The surface covered by this nanobody was mostly helical, with exposed tyrosine and tryptophan rings, several acidic side chains and a short stretch of strand alongside. It belonged to the target, a polymerase beta nucleotidyltransferase domain-containing protein. All structures and binding effects described here were computed, not measured.

Target sequence: MTCDSRVQPLLRNIVEQAKGDATILAVMLFGSTARGEQHPDSDVDICLVLEPGTYAPEVLMDTRLGYLAAFPADIQIFQQLPIYIRQRVLKEGKVLWCRDEDALYDLAWRTVQAFDDFKPLYDRYLDEVARDRP

Starting nanobody: QVQLQESGGGLVQAGGSLRLSCAASGRTFKIGIMGWFRQAPGKEREFVAAVSVSSGSTYNADSVKGRFTISRDNAKNTVSLQMNSLKPEDTAVYYCAALALSSETGSFNVYWGQGTQVTVSS

Predicted structure:
């Protein structure tokens, strides 16, 4: 097995910072790195899952920017993502660490419910795009 | 991979009761939540009820609140849905669903059963 020797320390350091930040519920790896498809030029994609709550957009952005400034990785905040992307992060990503597994399952379940509500609208959109093609 | 097997569907008169059961089996997974969705003809699939395997906390859709009770069996991989005071509007295919975390990939997956028909006659 080949692994970029810089990736493991990076992931560990991100997780260690998240452990010290009470607003972070979990750290997830996603994208090509999570699928084992990493190339030397690939970015490491990290999704930070915050504790359940209502957040002002500024708080979410400040959290994201703090991690972007500290780490050479693409950082996303789960609560800033559209529902279909949240579903993909959960399905295709890898949980690196979480503070409360029961809370993470609850959040994942609510995402499944929200995606089921969203899916008929999304499917209708895709049908409309297909019809507009020459 | 998780496999789900529903049982207990059938035909019942309005006001009656049915109990659905769902058993989960498979390897290399940790199921955290199990529950039920339903789909009536011509309608979108909708959430019905779910239970956390570890905490026992339950979730119920407003449309079935007070009439349906979800519970888990001693094995933790089996859930039941007690459906009381059934109405013709409850007629649907009921699907068991399980949210599991894969020990191999670290990702969440939702697994679905094949569905069981519930028909409530007026």
């Amino acid at each position: 097995m080949t692994c970029d020797s810089r990736v493991q320390p990076l992931l560990r350091n991100i997780v260690e910072q998240a452990k010290g930040d009470a607003t972070i519920l979990a750290v997830m790896l996603f994208g090509s790195t999570a699928r084992g498809e990493q190339h030397p030029d690939s970015d490491v994609d990290i999704c930070l899952v915050l504790e359940p709550g209502t957040y002002a957009p500024e708080v979410l952005m400040d959290t994201r920017l703090g991690y972007l400034a500290a780490f050479p990785a693409d950082i996303q905040i789960f609560q800033q993502l559209p529902i279909y992307i949240r579903q993909r992060v959960l399905k295709e990503g890898k949980v690196l660490w979480c503070r409360d597994e029961d809370a993470l399952y609850d959040l994942a379940w609510r995402t499944v419910q929200a995606f089921d509500d969203f899916k008929p609208l999304y499917d209708r959109y895709l049908d409309e795009v297909a019809r507009d093609r020459p | 991979q998780v496999q789900l097997q529903e049982s207990g569907g059938g035909l019942v008169q309005a006001g009656g009761s049915l109990r659905l059961s769902c058993a989960a089996s498979g390897r290399t997974f940790k199921i955290g939540i199990m529950g039920w969705f339903r789909q009536a003809p011509g309608k979108e699939r909708e959430f019905v009820a779910a239970v956390s395997v570890s905490s026992g906390s339950t979730y119920n859709a407003d449309s079935v609140k007070g009439r349906f009770t979800i519970s888990r069996d001693n094995a933790k991989n089996t859930v039941s849905l007690q459906m009381n005071s059934l109405k013709p509007e409850d007629t649907a295919v009921y699907y068991c669903a399980a949210l599991a975390l894969s020990s191999e990939t670290g990702s969440f997956n939702v697994y679905w059963g094949q569905g069981t028909q519930v028909t409530v006659s007026s």

Residues are numbered sequentially along each chain, not by an antibody scheme. The binder's three variable loops, CDR1, CDR2 and CDR3, all reached the target, as did part of its framework. Each trial modified the incumbent, the best design up to that point.

## Trial 1: Position 107

The first substitution was S to N at position 107, in CDR3. The serine rested against target K91 and hydrogen-bonded to its backbone.

Predicted binding was essentially unchanged, and the starting design stayed. Asparagine made the same contacts, suggesting that either small polar side chain could do this job.

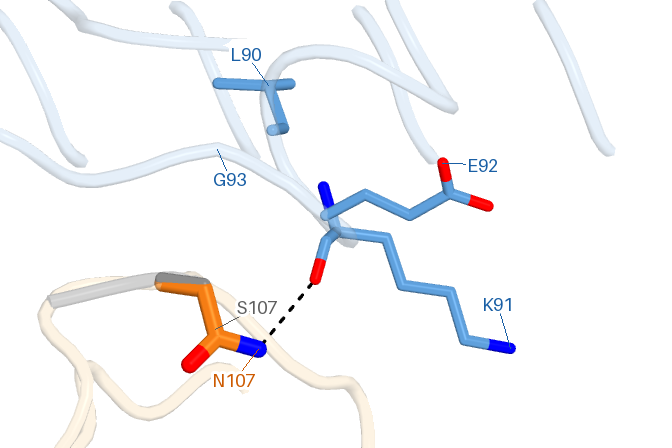
S to N at position 107 near target L90, K91, E92 and G93, with the old side chain gray, the new one orange and target residues blue. Only one of the repeated predictions is pictured each time, with dashes for its possible hydrogen bonds; a bond that most other predictions lack is treated as absent in the text.

## Trial 2: Positions 32 and 107

G to A at position 32, in CDR1, was paired with S to N at position 107. The glycine only grazed target Y105, while the serine contacted target K91.

The pair was predicted to bind more weakly and was dropped. Binder A32 and K30 now pressed against target Y105, but that tyrosine lost its packing with binder L99 and its backbone hydrogen bonds with binder K30 and L101. N107 kept the serine's contacts and had been neutral alone, so alanine was the likelier cause.

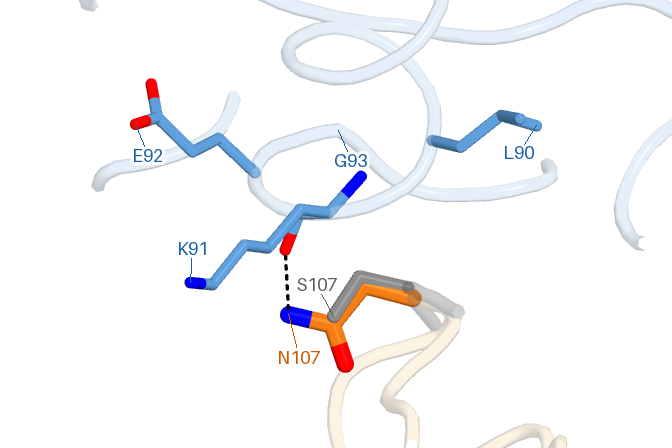
S to N at position 107, beside target L90 through G93.

## Trial 3: Position 108

Next came F to V at position 108, in CDR3. The phenylalanine nestled among target L90, L104, Y105 and A108, and its backbone hydrogen-bonded to that of L90.

Valine was predicted to impair binding severely and was not kept. The variant could not be placed reliably on the target. Although hydrophobic, valine was probably too short to fill the ring's space.

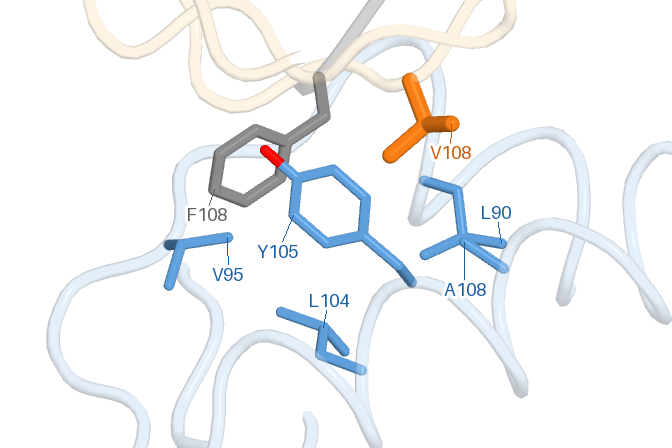
F to V at position 108, among target L90, V95, L104, Y105 and A108.

## Trial 4: Positions 101 and 108

This trial combined L to N at position 101 with F to T at position 108, both in CDR3. The leucine lay against target Y105 and made a backbone hydrogen bond to it, while the phenylalanine occupied the neighboring hydrophobic patch.

By the score, the variant was far inferior, and the incumbent stood. No dependable binding geometry emerged. Both substitutions replaced nonpolar surface with smaller polar groups, a plausible cost that could not be divided between them.

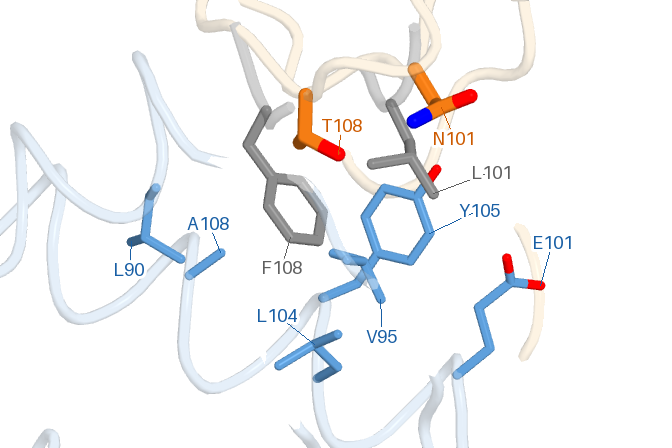
L to N at position 101 and F to T at position 108, overlaid on the incumbent's pose near target L90, E101, L104 and Y105.

## Trial 5: Position 108

F to E at position 108 put a carboxylate in place of the ring that touched target L90, L104, Y105 and A108.

The change was expected to hurt greatly and was discarded. Its contacts could not be established, but burying a charge among largely nonpolar side chains would likely be costly.

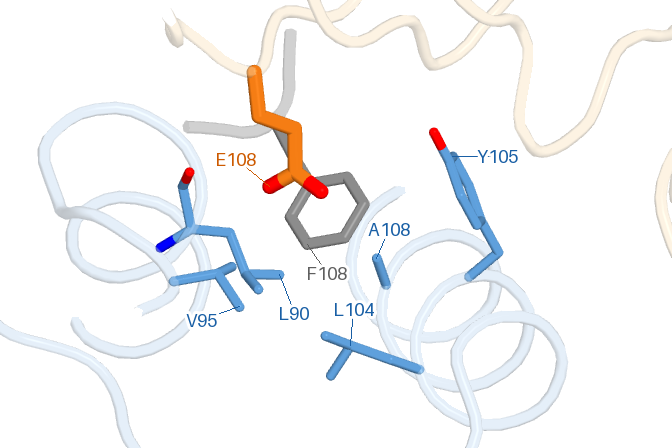
F to E at position 108, overlaid on the incumbent's pose beside target L90, L104, Y105 and A108.

## Trial 6: Position 57

In CDR2, S to K at position 57 replaced a serine that had no consistent contact with the target.

This design was predicted to bind more tightly and became the incumbent. K57 formed a salt bridge with target D106, and binder Y59 gained packing against target W109. The lysine also lay near the positive charge of target R110, but the gains apparently outweighed any repulsion.

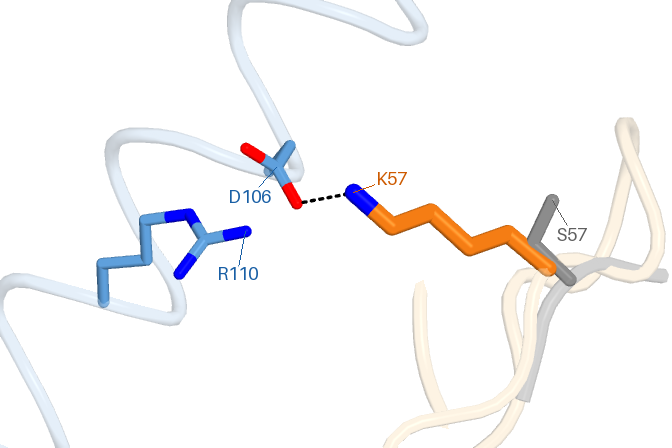
S to K at position 57, with target D106 and R110.

## Trial 7: Position 108

F to S at position 108 exchanged the ring lying between target L90 and Y105 for a small hydroxyl-bearing side chain.

Much weaker binding was predicted, so phenylalanine stayed. The modelled complex was too uncertain to interpret, though serine presumably left the hydrophobic patch mostly unfilled.

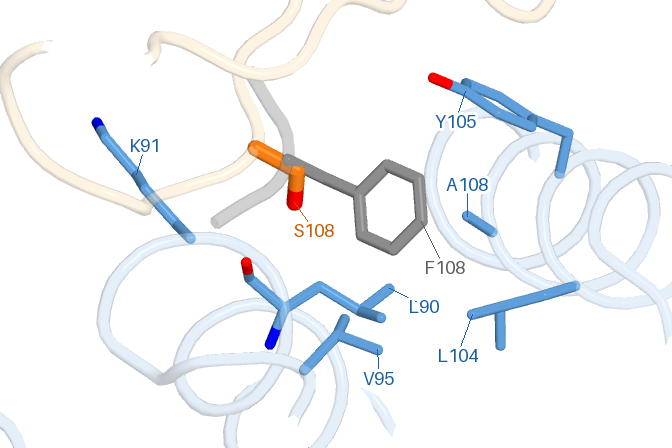
F to S at position 108, overlaid on the incumbent's pose near target L90, K91, L104, Y105 and A108.

## Trial 8: Positions 30 and 99

K to R at position 30 came with L to H at position 99. The CDR1 lysine made a salt bridge with target E101 and a backbone hydrogen bond to target Y105. The CDR3 leucine sat against target Y105, A108 and W109.

Together they were predicted to impair binding sharply, and neither was retained. No trustworthy placement was found. Because arginine preserves the charge, polar histidine in a hydrophobic spot seemed the likelier problem, but neither change was tested alone.

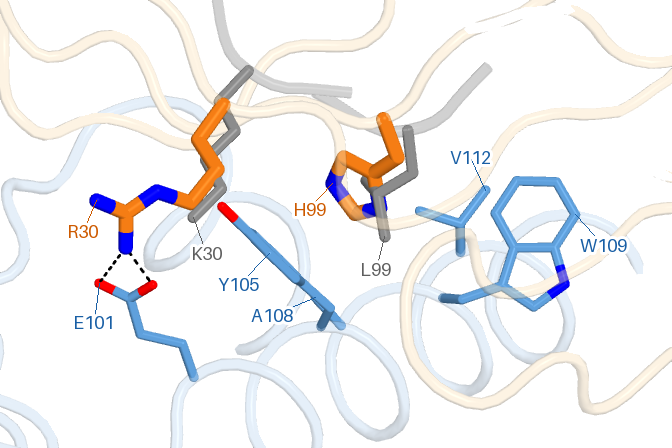
K to R at position 30 and L to H at position 99, with target E101, Y105, A108, W109 and V112.

## Trial 9: Positions 106 and 107

In CDR3, G to R at position 106 accompanied S to N at position 107. The glycine's backbone hydrogen-bonded to that of target V95, on the strand, and the serine contacted target K91.

The combination was predicted to improve binding, and both substitutions joined K57 in the incumbent. R106 preserved the backbone pairing, added hydrogen bonding to the V95 backbone and lay along target K94 and V95. N107 again matched the serine's contacts. Given its earlier neutral result, the gain probably came from arginine's long side chain reaching more of the strand.

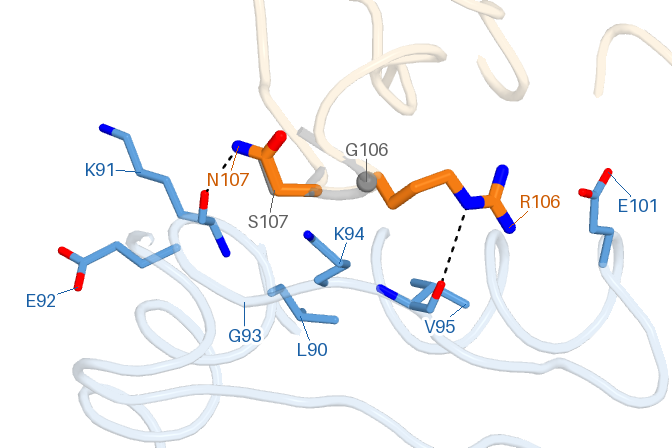
G to R at position 106 and S to N at position 107, near target K91, G93, K94 and V95.

## Trial 10: Positions 32 and 33

CDR1 received G to D at position 32 and I to F at position 33. The glycine brushed target Y105, and the isoleucine leaned on target Y105 and W109.

The result was far inferior by the score and was set aside. Without a credible model of the complex, the cause stayed open: a charge beside the aromatic rings or crowding by phenylalanine could each have contributed.

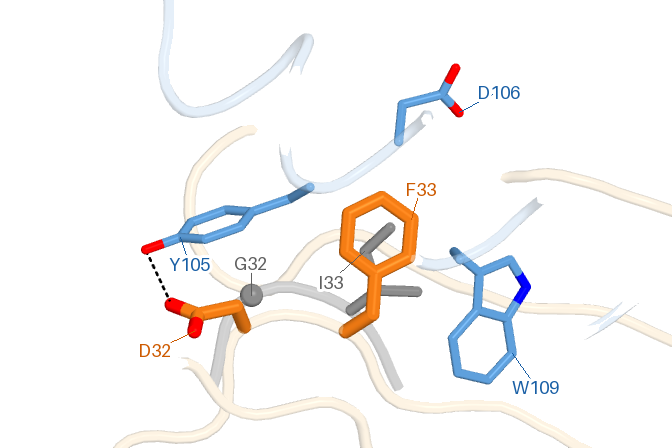
G to D at position 32 and I to F at position 33, with target Y105, D106 and W109.

## Trial 11: Position 99

L to A at position 99 shortened the CDR3 side chain that touched target Y105, A108 and W109.

The variant was predicted to bind far more weakly, and leucine remained. Its position on the target was unresolved, but this single change suggested that leucine's hydrophobic bulk was important against the helix.

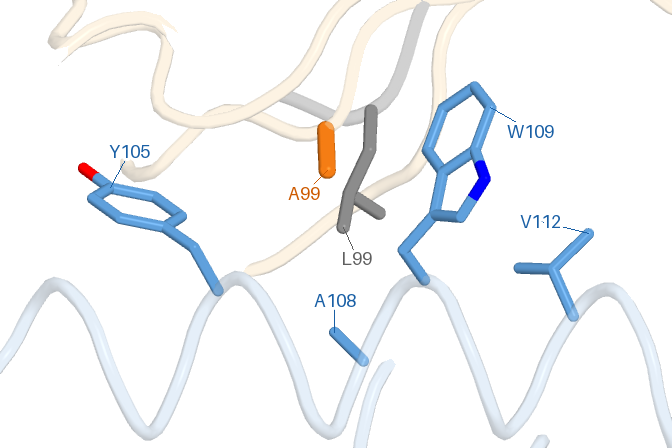
L to A at position 99, facing target Y105, A108, W109 and V112.

## Trial 12: Positions 30 and 33

K to L at position 30 was tried with I to M at position 33. In CDR1, the lysine bonded to target E101 and Y105, while the isoleucine touched target Y105 and W109.

These substitutions were expected to hurt and were left behind. M33 maintained the packing, but L30 only skimmed Y105 and gave up the E101 salt bridge. Binder K57 also lost its bridge to target D106. The missing charge pairs offered a likely explanation, though methionine could not be cleared.

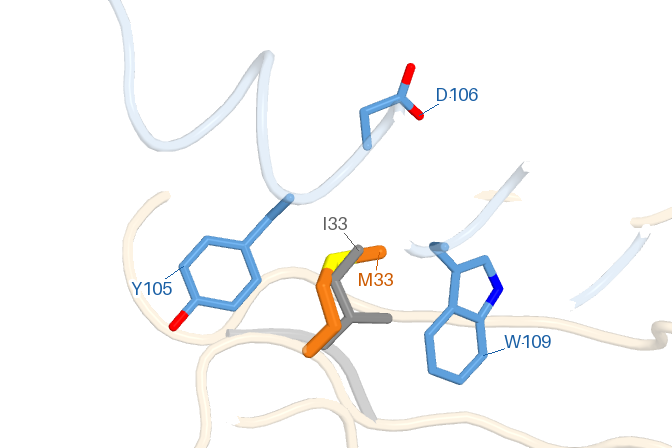
I to M at position 33, beside target Y105, D106 and W109.

## Trial 13: Position 108

F to W at position 108 swapped one aromatic residue for another at the contact with target L90, L104, Y105 and A108.

Tryptophan was predicted to impair binding heavily, and the incumbent held. No reliable arrangement of the two proteins emerged. Since both smaller and larger replacements had fared badly, the site appeared to select for phenylalanine's size and shape.

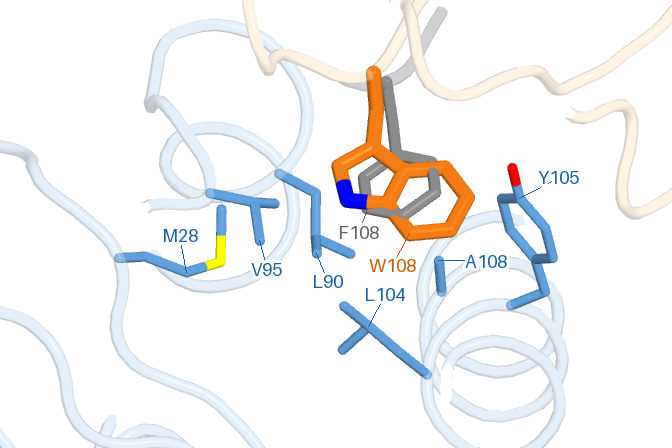
F to W at position 108, among target M28, L90, V95, L104, Y105 and A108.

## Trial 14: Positions 32 and 103

G to V at position 32 was combined with S to L at position 103. The CDR1 glycine made only glancing contact with target Y105, and the CDR3 serine had no lasting target partner.

Tighter binding was predicted, and both substitutions entered the incumbent. V32 settled against target Y105, while L103 found no steady partner. Y105 lost the same packing and backbone hydrogen bonds as in trial 2, where the outcome went the other way. The contacts therefore did not explain the difference, and neither substitution could be credited alone.

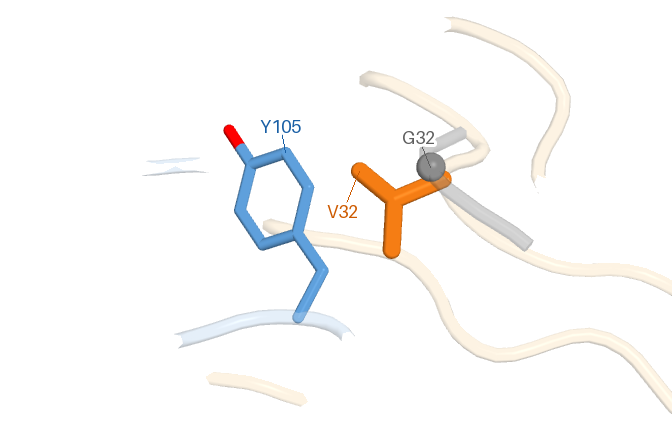
G to V at position 32, next to target Y105.

## Trial 15: Positions 28 and 52

T to G at position 28, in CDR1, came with S to Q at position 52, in CDR2. Neither original residue consistently touched the target.

The variant was about level by the score, so the incumbent was kept. G28 stayed out of the interface, while Q52 met target D102 and hydrogen-bonded to its backbone. Why the added contact brought no net gain was unclear.

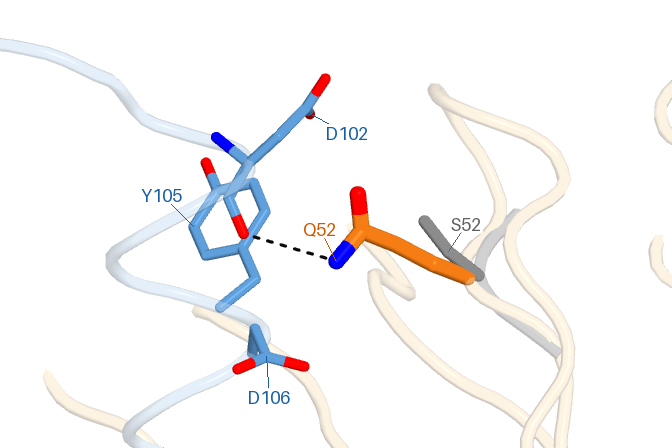
S to Q at position 52, with target D102, Y105 and D106.

## What the predictions favored

The best design came from trial 14 and carried V32, K57, L103, R106 and N107. It was predicted to bind far more tightly than the starting nanobody, with a confidently modelled interface.

Final sequence: QVQLQESGGGLVQAGGSLRLSCAASGRTFKIVIMGWFRQAPGKEREFVAAVSVSSGKTYNADSVKGRFTISRDNAKNTVSLQMNSLKPEDTAVYYCAALALSLETRNFNVYWGQGTQVTVSS

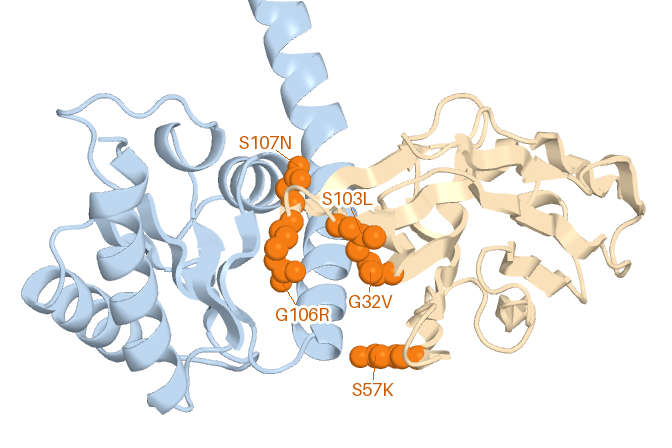
The final complex, with the target pale blue, the binder pale orange and side chains that differ from the start as orange spheres.

Above all, the predictions favored a closely fitted hydrophobic center: phenylalanine at binder position 108 against target L90, L104, Y105 and A108, and leucine at position 99 against target A108 and W109. Binder V32, I33 and L101 covered target Y105, although valine's benefit was seen only together with L103. Framework F37 and F47, never varied, helped cover target W109.

Around that center, they favored positive side chains at binder positions 30 and 57, facing target E101 and D106, with the untested binder R45 similarly paired with target D116. Arginine at position 106 appeared to suit the target's strand, and position 107 accepted serine or asparagine.

The predictions argued against replacing binder F108 or shrinking L99. Less certainly, because those changes came in pairs, they also disfavored removing the charge at position 30 and placing polar or charged residues at positions 32, 99 and 101, beside the target's aromatic rings.